Engineer: What surface does this nanobody cover on the Toprim domain of Gluconobacter oxydans recombination protein RecR?

The target sequence is GLICVVETVGDLWALERAGVHRGVYQVLGGTLSALAGLGPDDLNVRPLFERIEEGGVREVILALSATVEGATTAHWLQERLLPTGVTVTRVGHGVP

The starting binder is QWQLVESGGGLVQAGGSLRLSCTASGFISDFKFVGWYRQTAGNEREWVAWITKKGGTNYADSVKGRFTISRDNAKNTVYLQMNSLKPEDTAVYYCAAIKSLLTPDDDNLYWGQGTPVTVSS

Predicted starting complex, target first:
Amino acid sequence: GLICVVETVGDLWALERAGVHRGVYQVLGGTLSALAGLGPDDLNVRPLFERIEEGGVREVILALSATVEGATTAHWLQERLLPTGVTVTRVGHGVP
Amino acid sequence: QWQLVESGGGLVQAGGSLRLSCTASGFISDFKFVGWYRQTAGNEREWVAWITKKGGTNYADSVKGRFTISRDNAKNTVYLQMNSLKPEDTAVYYCAAIKSLLTPDDDNLYWGQGTPVTVSS
Repeated sequence: GLICVVETVGDLWALERAGVHRGVYQVLGGTLSALAGLGPDDLNVRPLFERIEEGGVREVILALSATVEGATTAHWLQERLLPTGVTVTRVGHGVP
Repeated sequence: QWQLVESGGGLVQAGGSLRLSCTASGFISDFKFVGWYRQTAGNEREWVAWITKKGGTNYADSVKGRFTISRDNAKNTVYLQMNSLKPEDTAVYYCAAIKSLLTPDDDNLYWGQGTPVTVSS
């Protein structure tokens, strides 16, 4: 399968309405942010990692915002997933 | 200290088959991912395949359709069946394991000693 990672439920709803949905979604509930003191423990990464650990996931699409916080979060996820062999694809901010 | 032990490497002609085995000093089922990397001289290790604790599999594009990863928890063993071997499959094959994606990076990835595979043309 395919997992599309988004920051908020609103992002999920926007992608559902646009008809670009081709798999399951994972909502992180935020981003990493040094200014706000938000680290990995503040994100809903456990359900994402557990789903990948169950198997059958071939690709993870990171549909995160084009902000510094979104890019930092995408980079961290890509680095964490690198040894698993899943394909990580970053898509642009504001996908309608 | 966890130990992963590979076996089954050797010399085989192109088009041939070989089966690699990987066992662990503890229960191999304790790892969320078990699988294989390979390395040719002068290059970094290349991911080949994973099998997850629940039996999900994933393969590098270069081996898809030719290699099959499987596990036998009763024998505490993960296998890599390599069919239709090509000279470019020549490498040292390493068993590798990940305890969990939630585990800190310094405790996450374990390696075996490697088993050499040579595919002659």

Analyst: It covers two helices and their adjoining loops. Target Phe49, Ile52, Pro83 and Thr84 offer packing surfaces, while Glu53, Glu54 and Arg80 supply charge. Numbering is sequential along each chain, with no antibody scheme. All structures and outcomes here are computed predictions, untested by experiment.

Engineer: In the binder, Lys32 in CDR1 forms a salt bridge with target Glu53, Asn58 in CDR2 grazes the target loops, and Asn108 in CDR3 has no steady partner. Is K32S+N58Y+N108F tighter, looser or the same?

Analyst: Tighter, by prediction, so it becomes the parent sequence for further substitutions. Ser32 hydrogen-bonds to target Glu53, and Tyr58 bonds to the backbone of target Ile52 while lying against Gly55 and Val57. Phe108 finds no lasting contact, and binder Thr52 lets go of target Glu54. Tyrosine's reach may help, but this variant cannot apportion credit.

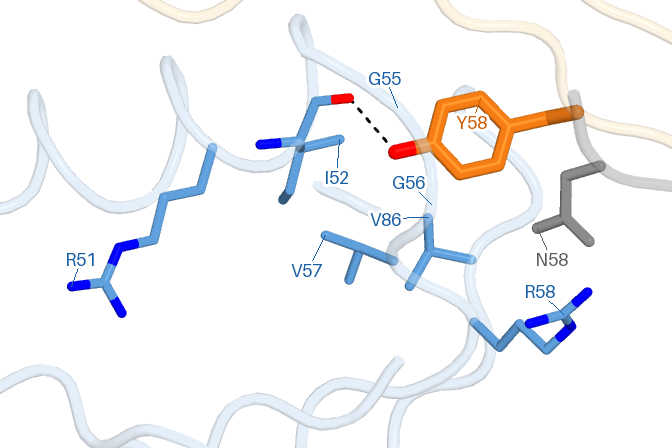
N58Y is shown near target Ile52, Gly55 and Val57, with the old side chain gray, the new one orange and target residues blue. Throughout, dashed lines are the polar contacts of just the one model drawn; the text follows the consensus of the predictions, so the two can differ.

Engineer: Binder Gly56 skims target Glu53, Glu54 and Gly55, and binder Pro104 brushes target Arg80. Keep or toss G56D+P104A?

Analyst: Toss; predicted binding worsens greatly, and no reliable pose emerges. Aspartate near the glutamates may be repelled, and losing glycine or proline could reshape the loops.

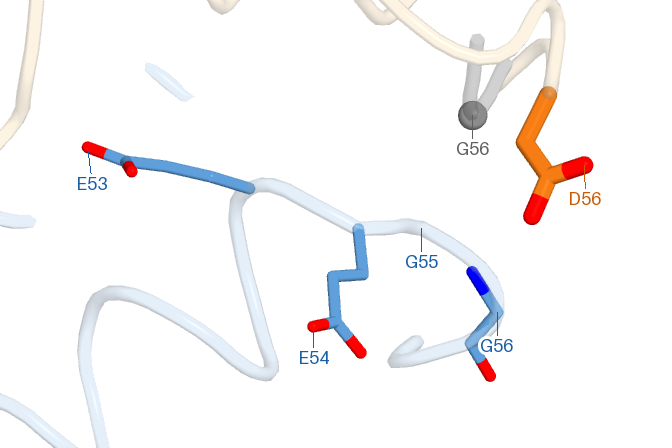
G56D is shown beside target Glu53, Glu54 and Gly55.

Engineer: Binder Tyr58 holds the backbone of target Ile52 and rests on Gly55 and Val57. How do you rate Y58Q?

Analyst: Most likely harmful to modelled binding. The binder has no convincing placement. Glutamine can hydrogen-bond, but probably cannot replace a rigid ring lying along the loop.

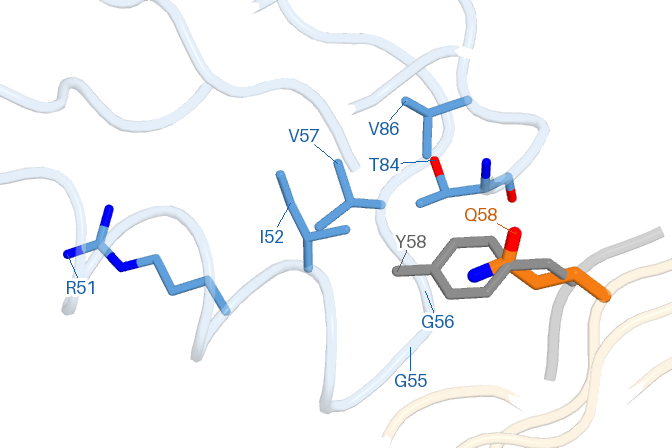
Y58Q appears with target Ile52, Gly55 and Val57.

Engineer: Y58R replaces the same tyrosine. Is binding increased, decreased or unchanged?

Analyst: Decreased, in the prediction, again without a dependable pose. Arginine is long enough, but its charge and flexibility may suit this spot poorly.

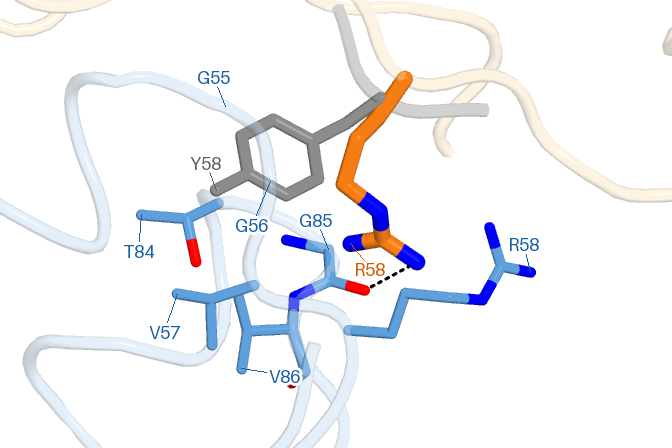
Y58R appears with target Gly55, Val57 and Arg58.

Engineer: S32G+Y58W changes that tyrosine and the serine bonded to target Glu53. Would it be preferred over the parent sequence?

Analyst: No, the parent is predicted to bind far better. The variant cannot be placed with confidence. Both hydroxyls disappear and tryptophan adds bulk, any of which could contribute.

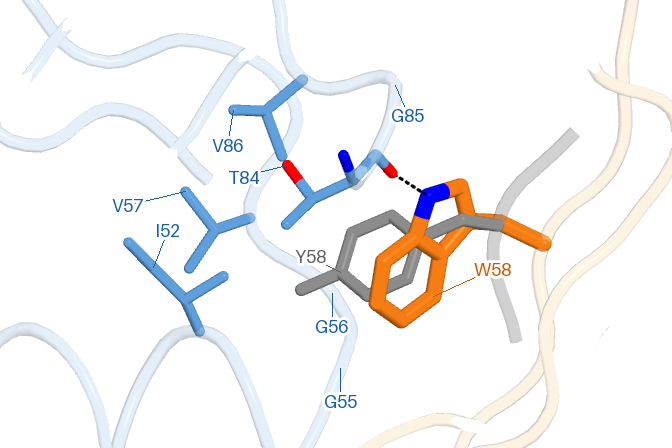
Y58W is drawn among target Ile52, Gly55, Val57 and Thr84.

Engineer: S32A+Y58F removes just the hydroxyls that bond to target Glu53 and Ile52. What is your verdict?

Analyst: Much looser, as computed, with no trustworthy pose. Since the ring remains, this suggests that at least one hydroxyl matters, without showing which.

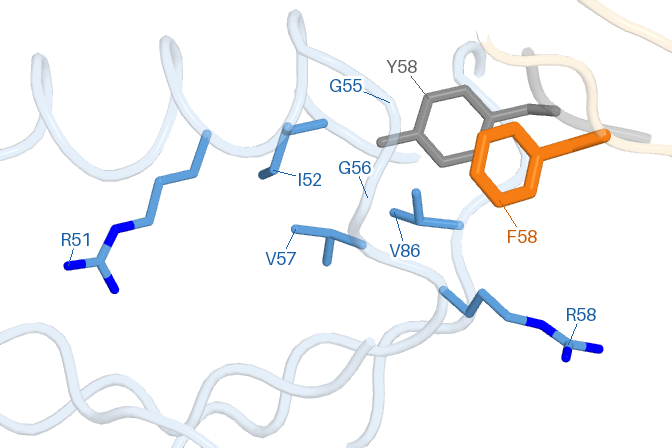
Y58F is drawn near target Ile52, Gly55 and Val57.

Engineer: Leu101 in CDR3 nestles against target Phe49 and Thr84. Keep or toss L101F?

Analyst: Keep; predicted binding improves, and this becomes the parent sequence. Phe101 retains both partners, lies against target Arg80 and hydrogen-bonds to it through the binder backbone. Binder Lys54 also reaches target Glu50, and binder Leu102 reaches target Trp76. The broader ring probably fills the space between the helices better.

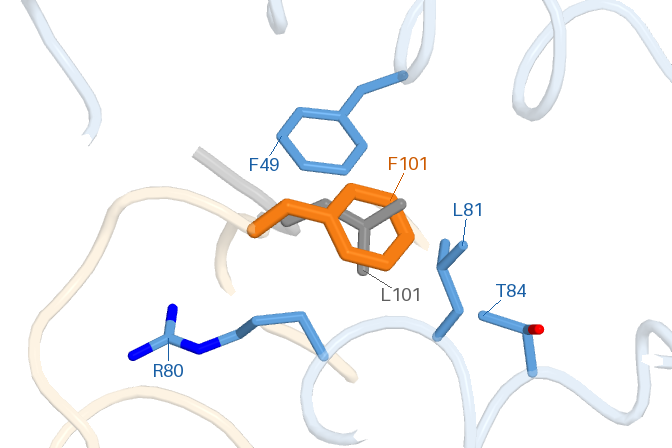
L101F is shown among target Phe49, Arg80, Leu81 and Thr84.

Engineer: In this parent, binder Phe108 rests on target Arg80 and Pro83, while binder Gly56 still skims the acidic helix end. How do you rate G56R+F108Q?

Analyst: Very harmful to predicted binding, leaving no credible pose. Glutamine gives up the aromatic packing. Variants with either charge at binder position 56 fare badly, hinting at a need for glycine's size or flexibility, though neither isolates it.

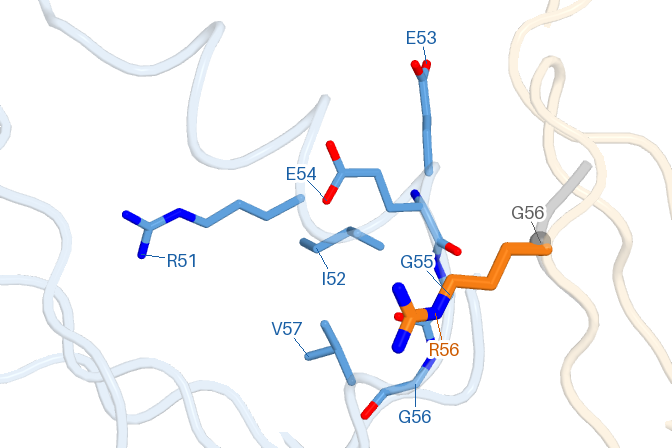
G56R, with the variant laid onto the earlier design's pose, is shown near target Glu53, Glu54 and Gly55.

Engineer: Binder Lys54 forms a salt bridge with target Glu54, and binder Asp105 with target Arg80, which Phe108 also touches along with Pro83. How do you classify K54R+D105L+F108P?

Analyst: Predicted binding is sharply decreased. Arg54 pairs with target Glu50 and Glu53, Leu105 touches target Glu79 and Arg80, and Pro108 keeps only target Pro83. Depriving Arg80 of its acidic and aromatic partners may outweigh the new salt bridges.

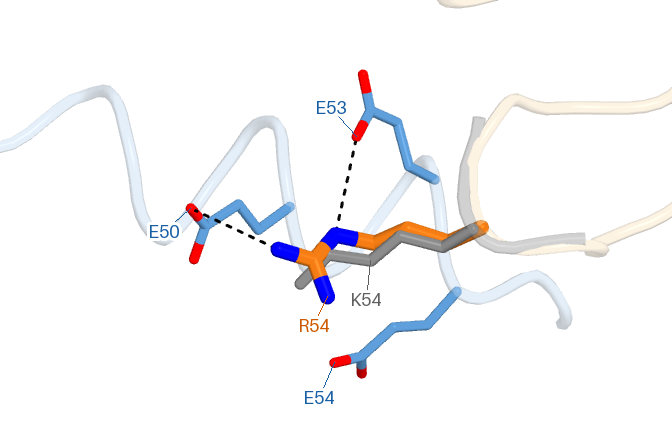
K54R appears beside target Glu50, Glu53 and Glu54.

Engineer: Binder Pro104 makes only glancing contact with target Arg80. Would P104D alone be preferred?

Analyst: No, the parent sequence is expected to bind better. Asp104 forms no salt bridge with that arginine, while binder Ile98 loses target Pro83 and binder Leu102 loses target Arg46. CDR3 may shift in this sequence context.

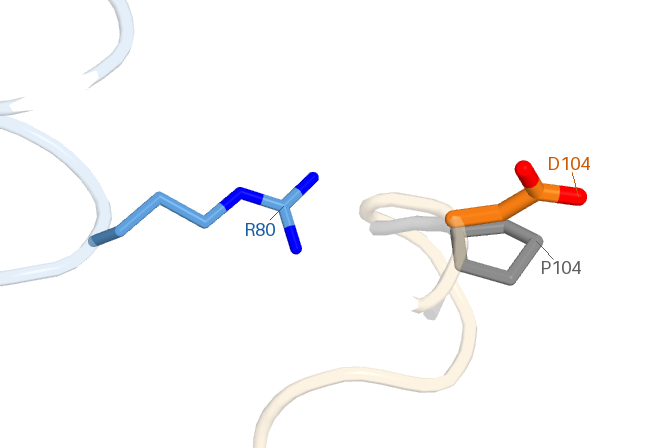
P104D is shown with target Arg80.

Engineer: Lys53 in CDR2 has no stable target contact. Is K53R tighter, looser or the same?

Analyst: About the same, by prediction, so the parent stays. Arg53 gains a salt bridge to target Glu53, but the cost of shedding water and ordering the side chain may cancel the attraction.

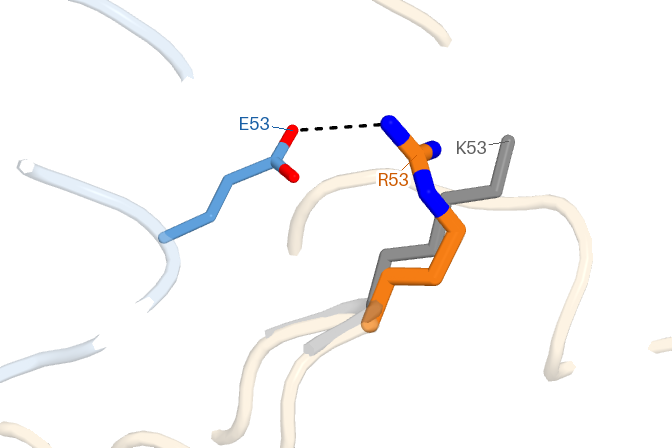
K53R is shown with target Glu53.

Engineer: Binder Thr103 hydrogen-bonds through its backbone to target Arg80. Changing it alongside those two positions gives K53R+T103S+P104D. Keep or toss?

Analyst: Either; modelled binding is essentially unaffected, and the parent stands. Ser103 preserves the backbone bond, Arg53 pairs with target Glu53, and Asp104 remains peripheral. Binder Leu109 settles onto target Pro83. The cost of P104D seems to depend on context, for reasons the contacts leave unclear.

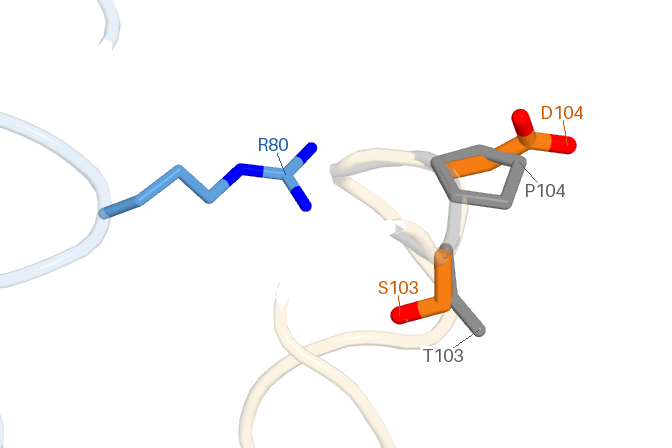
T103S+P104D is drawn beside target Arg80.

Engineer: Phe31 in CDR1 has no regular target partner, and Leu109 in CDR3 just grazes target Pro83. How do you rate F31L+L109F?

Analyst: Strongly harmful, the predictions say. Leu31 stays unengaged, while Phe109 meets a different patch, target Leu32, Ser33, Ala34, Gly37 and Leu38. Binder Trp50 loses its packing against target Pro83. The new contacts may reflect a disturbed fit at the original site.

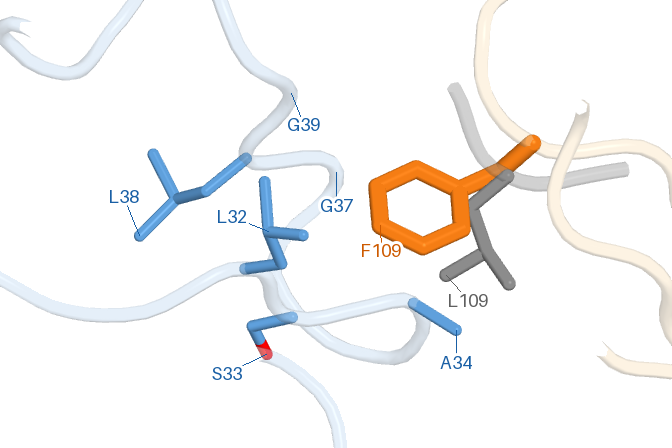
L109F, with the old binder laid onto the new pose, appears near target Leu32, Ser33, Ala34 and Leu38.

Engineer: K53R+T103S changes the unengaged lysine and the threonine bonded to target Arg80, leaving binder Pro104 intact. Is binding increased, decreased or unchanged?

Analyst: Roughly unchanged, as computed, and neither is carried forward. The salt bridge to target Glu53 appears and the backbone bond persists. Binder Leu109 replaces Ile98 against target Pro83, plausibly an even trade.

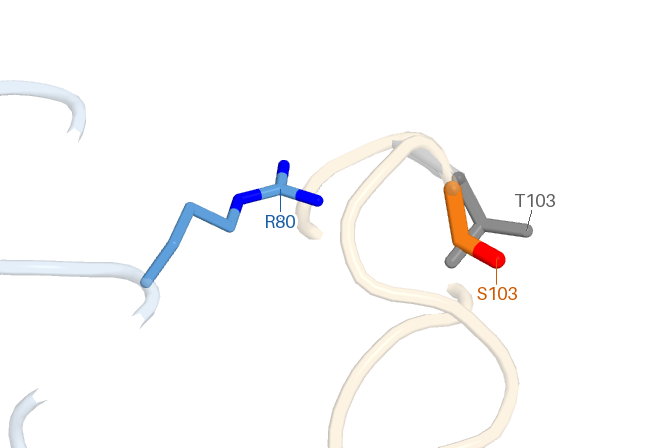
T103S appears next to target Arg80.

Engineer: In CDR2, Thr52 bonds to the backbone of target Glu53, a residue that binder Gly55 lightly touches. Binder Tyr58 now bonds to the backbones of target Ile52 and Val57. Would T52N+G55L+Y58Q be preferred?

Analyst: No, predicted binding is far better for the parent sequence. The variant has no reliable pose. Y58Q is already unfavorable alone, and the other substitutions may further disrupt the loop's match to the target backbone.

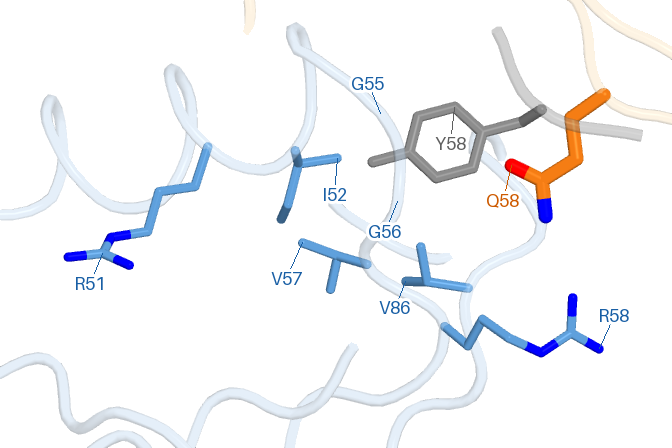
Y58Q is shown alongside target Ile52, Gly55 and Val57.

Engineer: Thr57 in CDR2 makes no steady contact, while Leu102 in CDR3 lies against target Arg46, Phe49 and Trp76. What is the verdict on T57L+L102M?

Analyst: Tighter, in the model, making this the parent sequence. Met102 keeps target Arg46 and Phe49, leaves Trp76, and reaches Pro40, Asp41 and Val45. Leu57 remains unengaged, and binder Leu109 takes over from Ile98 at target Pro83. Methionine's longer, flexible chain is a plausible cause, though an indirect contribution from Leu57 is possible.

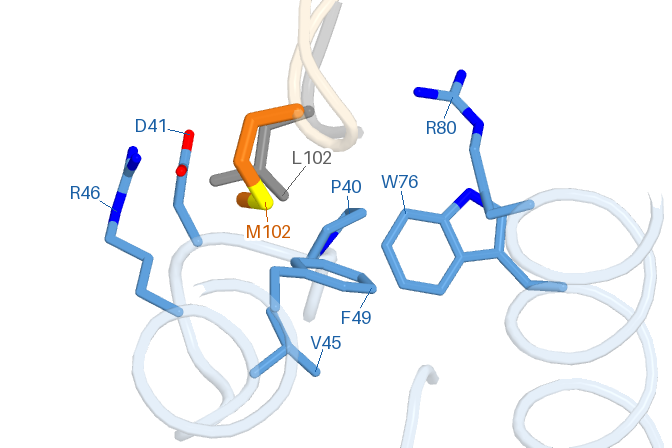
L102M is drawn among target Pro40, Asp41, Val45, Arg46 and Phe49.

Engineer: Binder Thr103 still bonds to target Arg80. Keep or toss T103S on its own?

Analyst: Either; expected binding hardly moves, so threonine stays. Serine makes the same backbone bond, which suggests that threonine's methyl group contributes little.

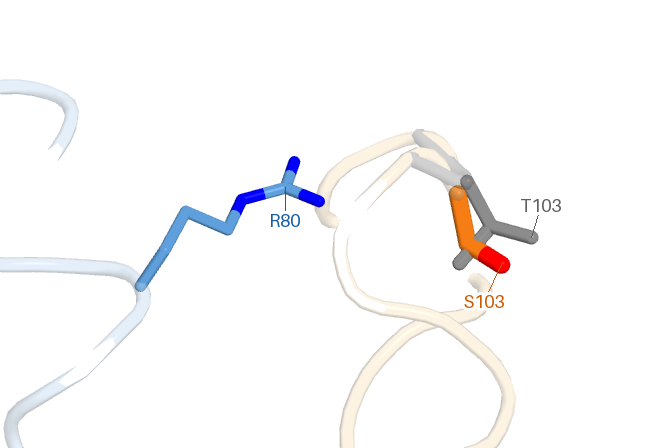
T103S is drawn with target Arg80.

Engineer: Binder Phe101 sits against target Phe49, Arg80 and Thr84, with a backbone bond to the arginine. How do you rate F101A?

Analyst: Most likely very harmful to modelled binding. Ala101 keeps the backbone bond and touches target Phe49, but packing against Arg80 and Thr84 disappears. Binder Met102 also loses target Arg46 and Phe49. The ring apparently both fills space and positions its neighbor.

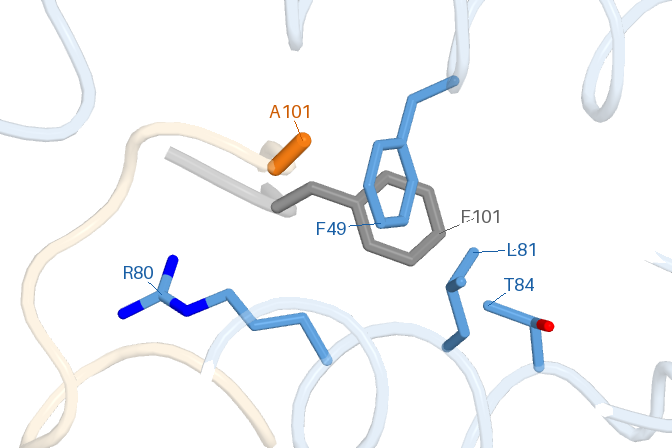
F101A appears among target Phe49, Arg80, Leu81 and Thr84.

Engineer: Binder Phe33 contacts target Ile52 and Thr84, binder Tyr58 bonds to target Ile52 and Val57, and binder Leu109 rests on target Pro83. How do you classify F33Y+Y58L+L109F?

Analyst: Predicted binding is greatly decreased, with no dependable pose to inspect. Leucine cannot make tyrosine's side-chain hydrogen bonds, and the added hydroxyl at 33 or ring at 109 could crowd the interface. Their effects cannot be separated.

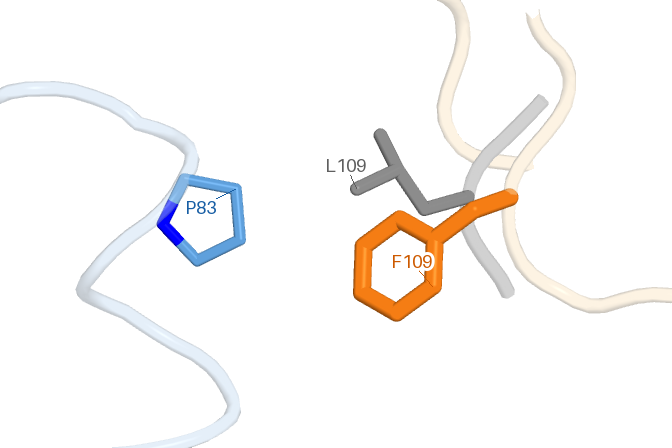
L109F, with the variant laid onto the earlier design's pose, is shown beside target Pro83.

Engineer: Which design comes out best overall?

Analyst: The one carrying K32S+T57L+N58Y+L101F+L102M+N108F. It is predicted to bind far better than the start, with moderate confidence in its interface.

Its sequence is QWQLVESGGGLVQAGGSLRLSCTASGFISDFSFVGWYRQTAGNEREWVAWITKKGGLYYADSVKGRFTISRDNAKNTVYLQMNSLKPEDTAVYYCAAIKSFMTPDDDFLYWGQGTPVTVSS

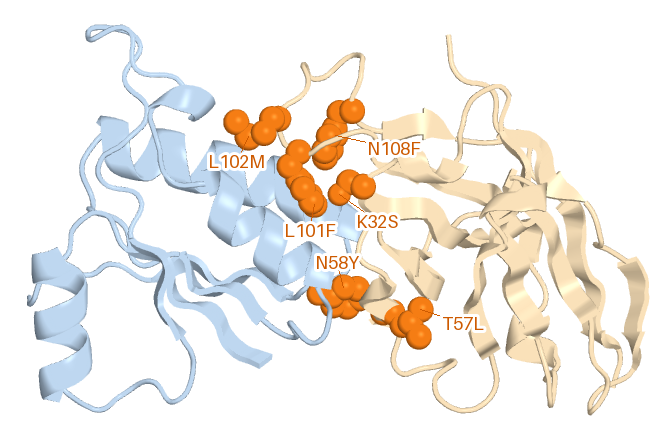
The whole final complex shows the target in pale blue and the binder in pale orange, with side chains that differ from the start as orange spheres.

Engineer: What does this target want from a binder?

Analyst: The predictions favor hydrophobic packing across the helices and hydrogen bonds to the exposed backbone at their ends. Single substitutions give the clearest support for binder Phe101, whose ring lies among target Phe49, Arg80 and Thr84, and binder Tyr58, which combines a ring with bonds to target Ile52 and Val57.

Other preferences rest on combined substitutions: a flexible Met102 reaching toward target Val45, a small polar Ser32 facing target Glu53, and an acidic Asp105 and aromatic Phe108 beside target Arg80. Binder Phe33, Tyr37, Trp47, Trp50 and Leu109 cover target Pro83 through Gly85, while binder Thr52 holds the backbone of target Glu53. Binder position 103 bonds through its backbone and accepts threonine or serine.

The predictions discourage shrinking binder Phe101 or replacing Tyr58 and, less conclusively, replacing the CDR2 glycines or enlarging Leu109. They also give little reason to add salt bridges for their own sake, since the variants that gain them bind no better in the model.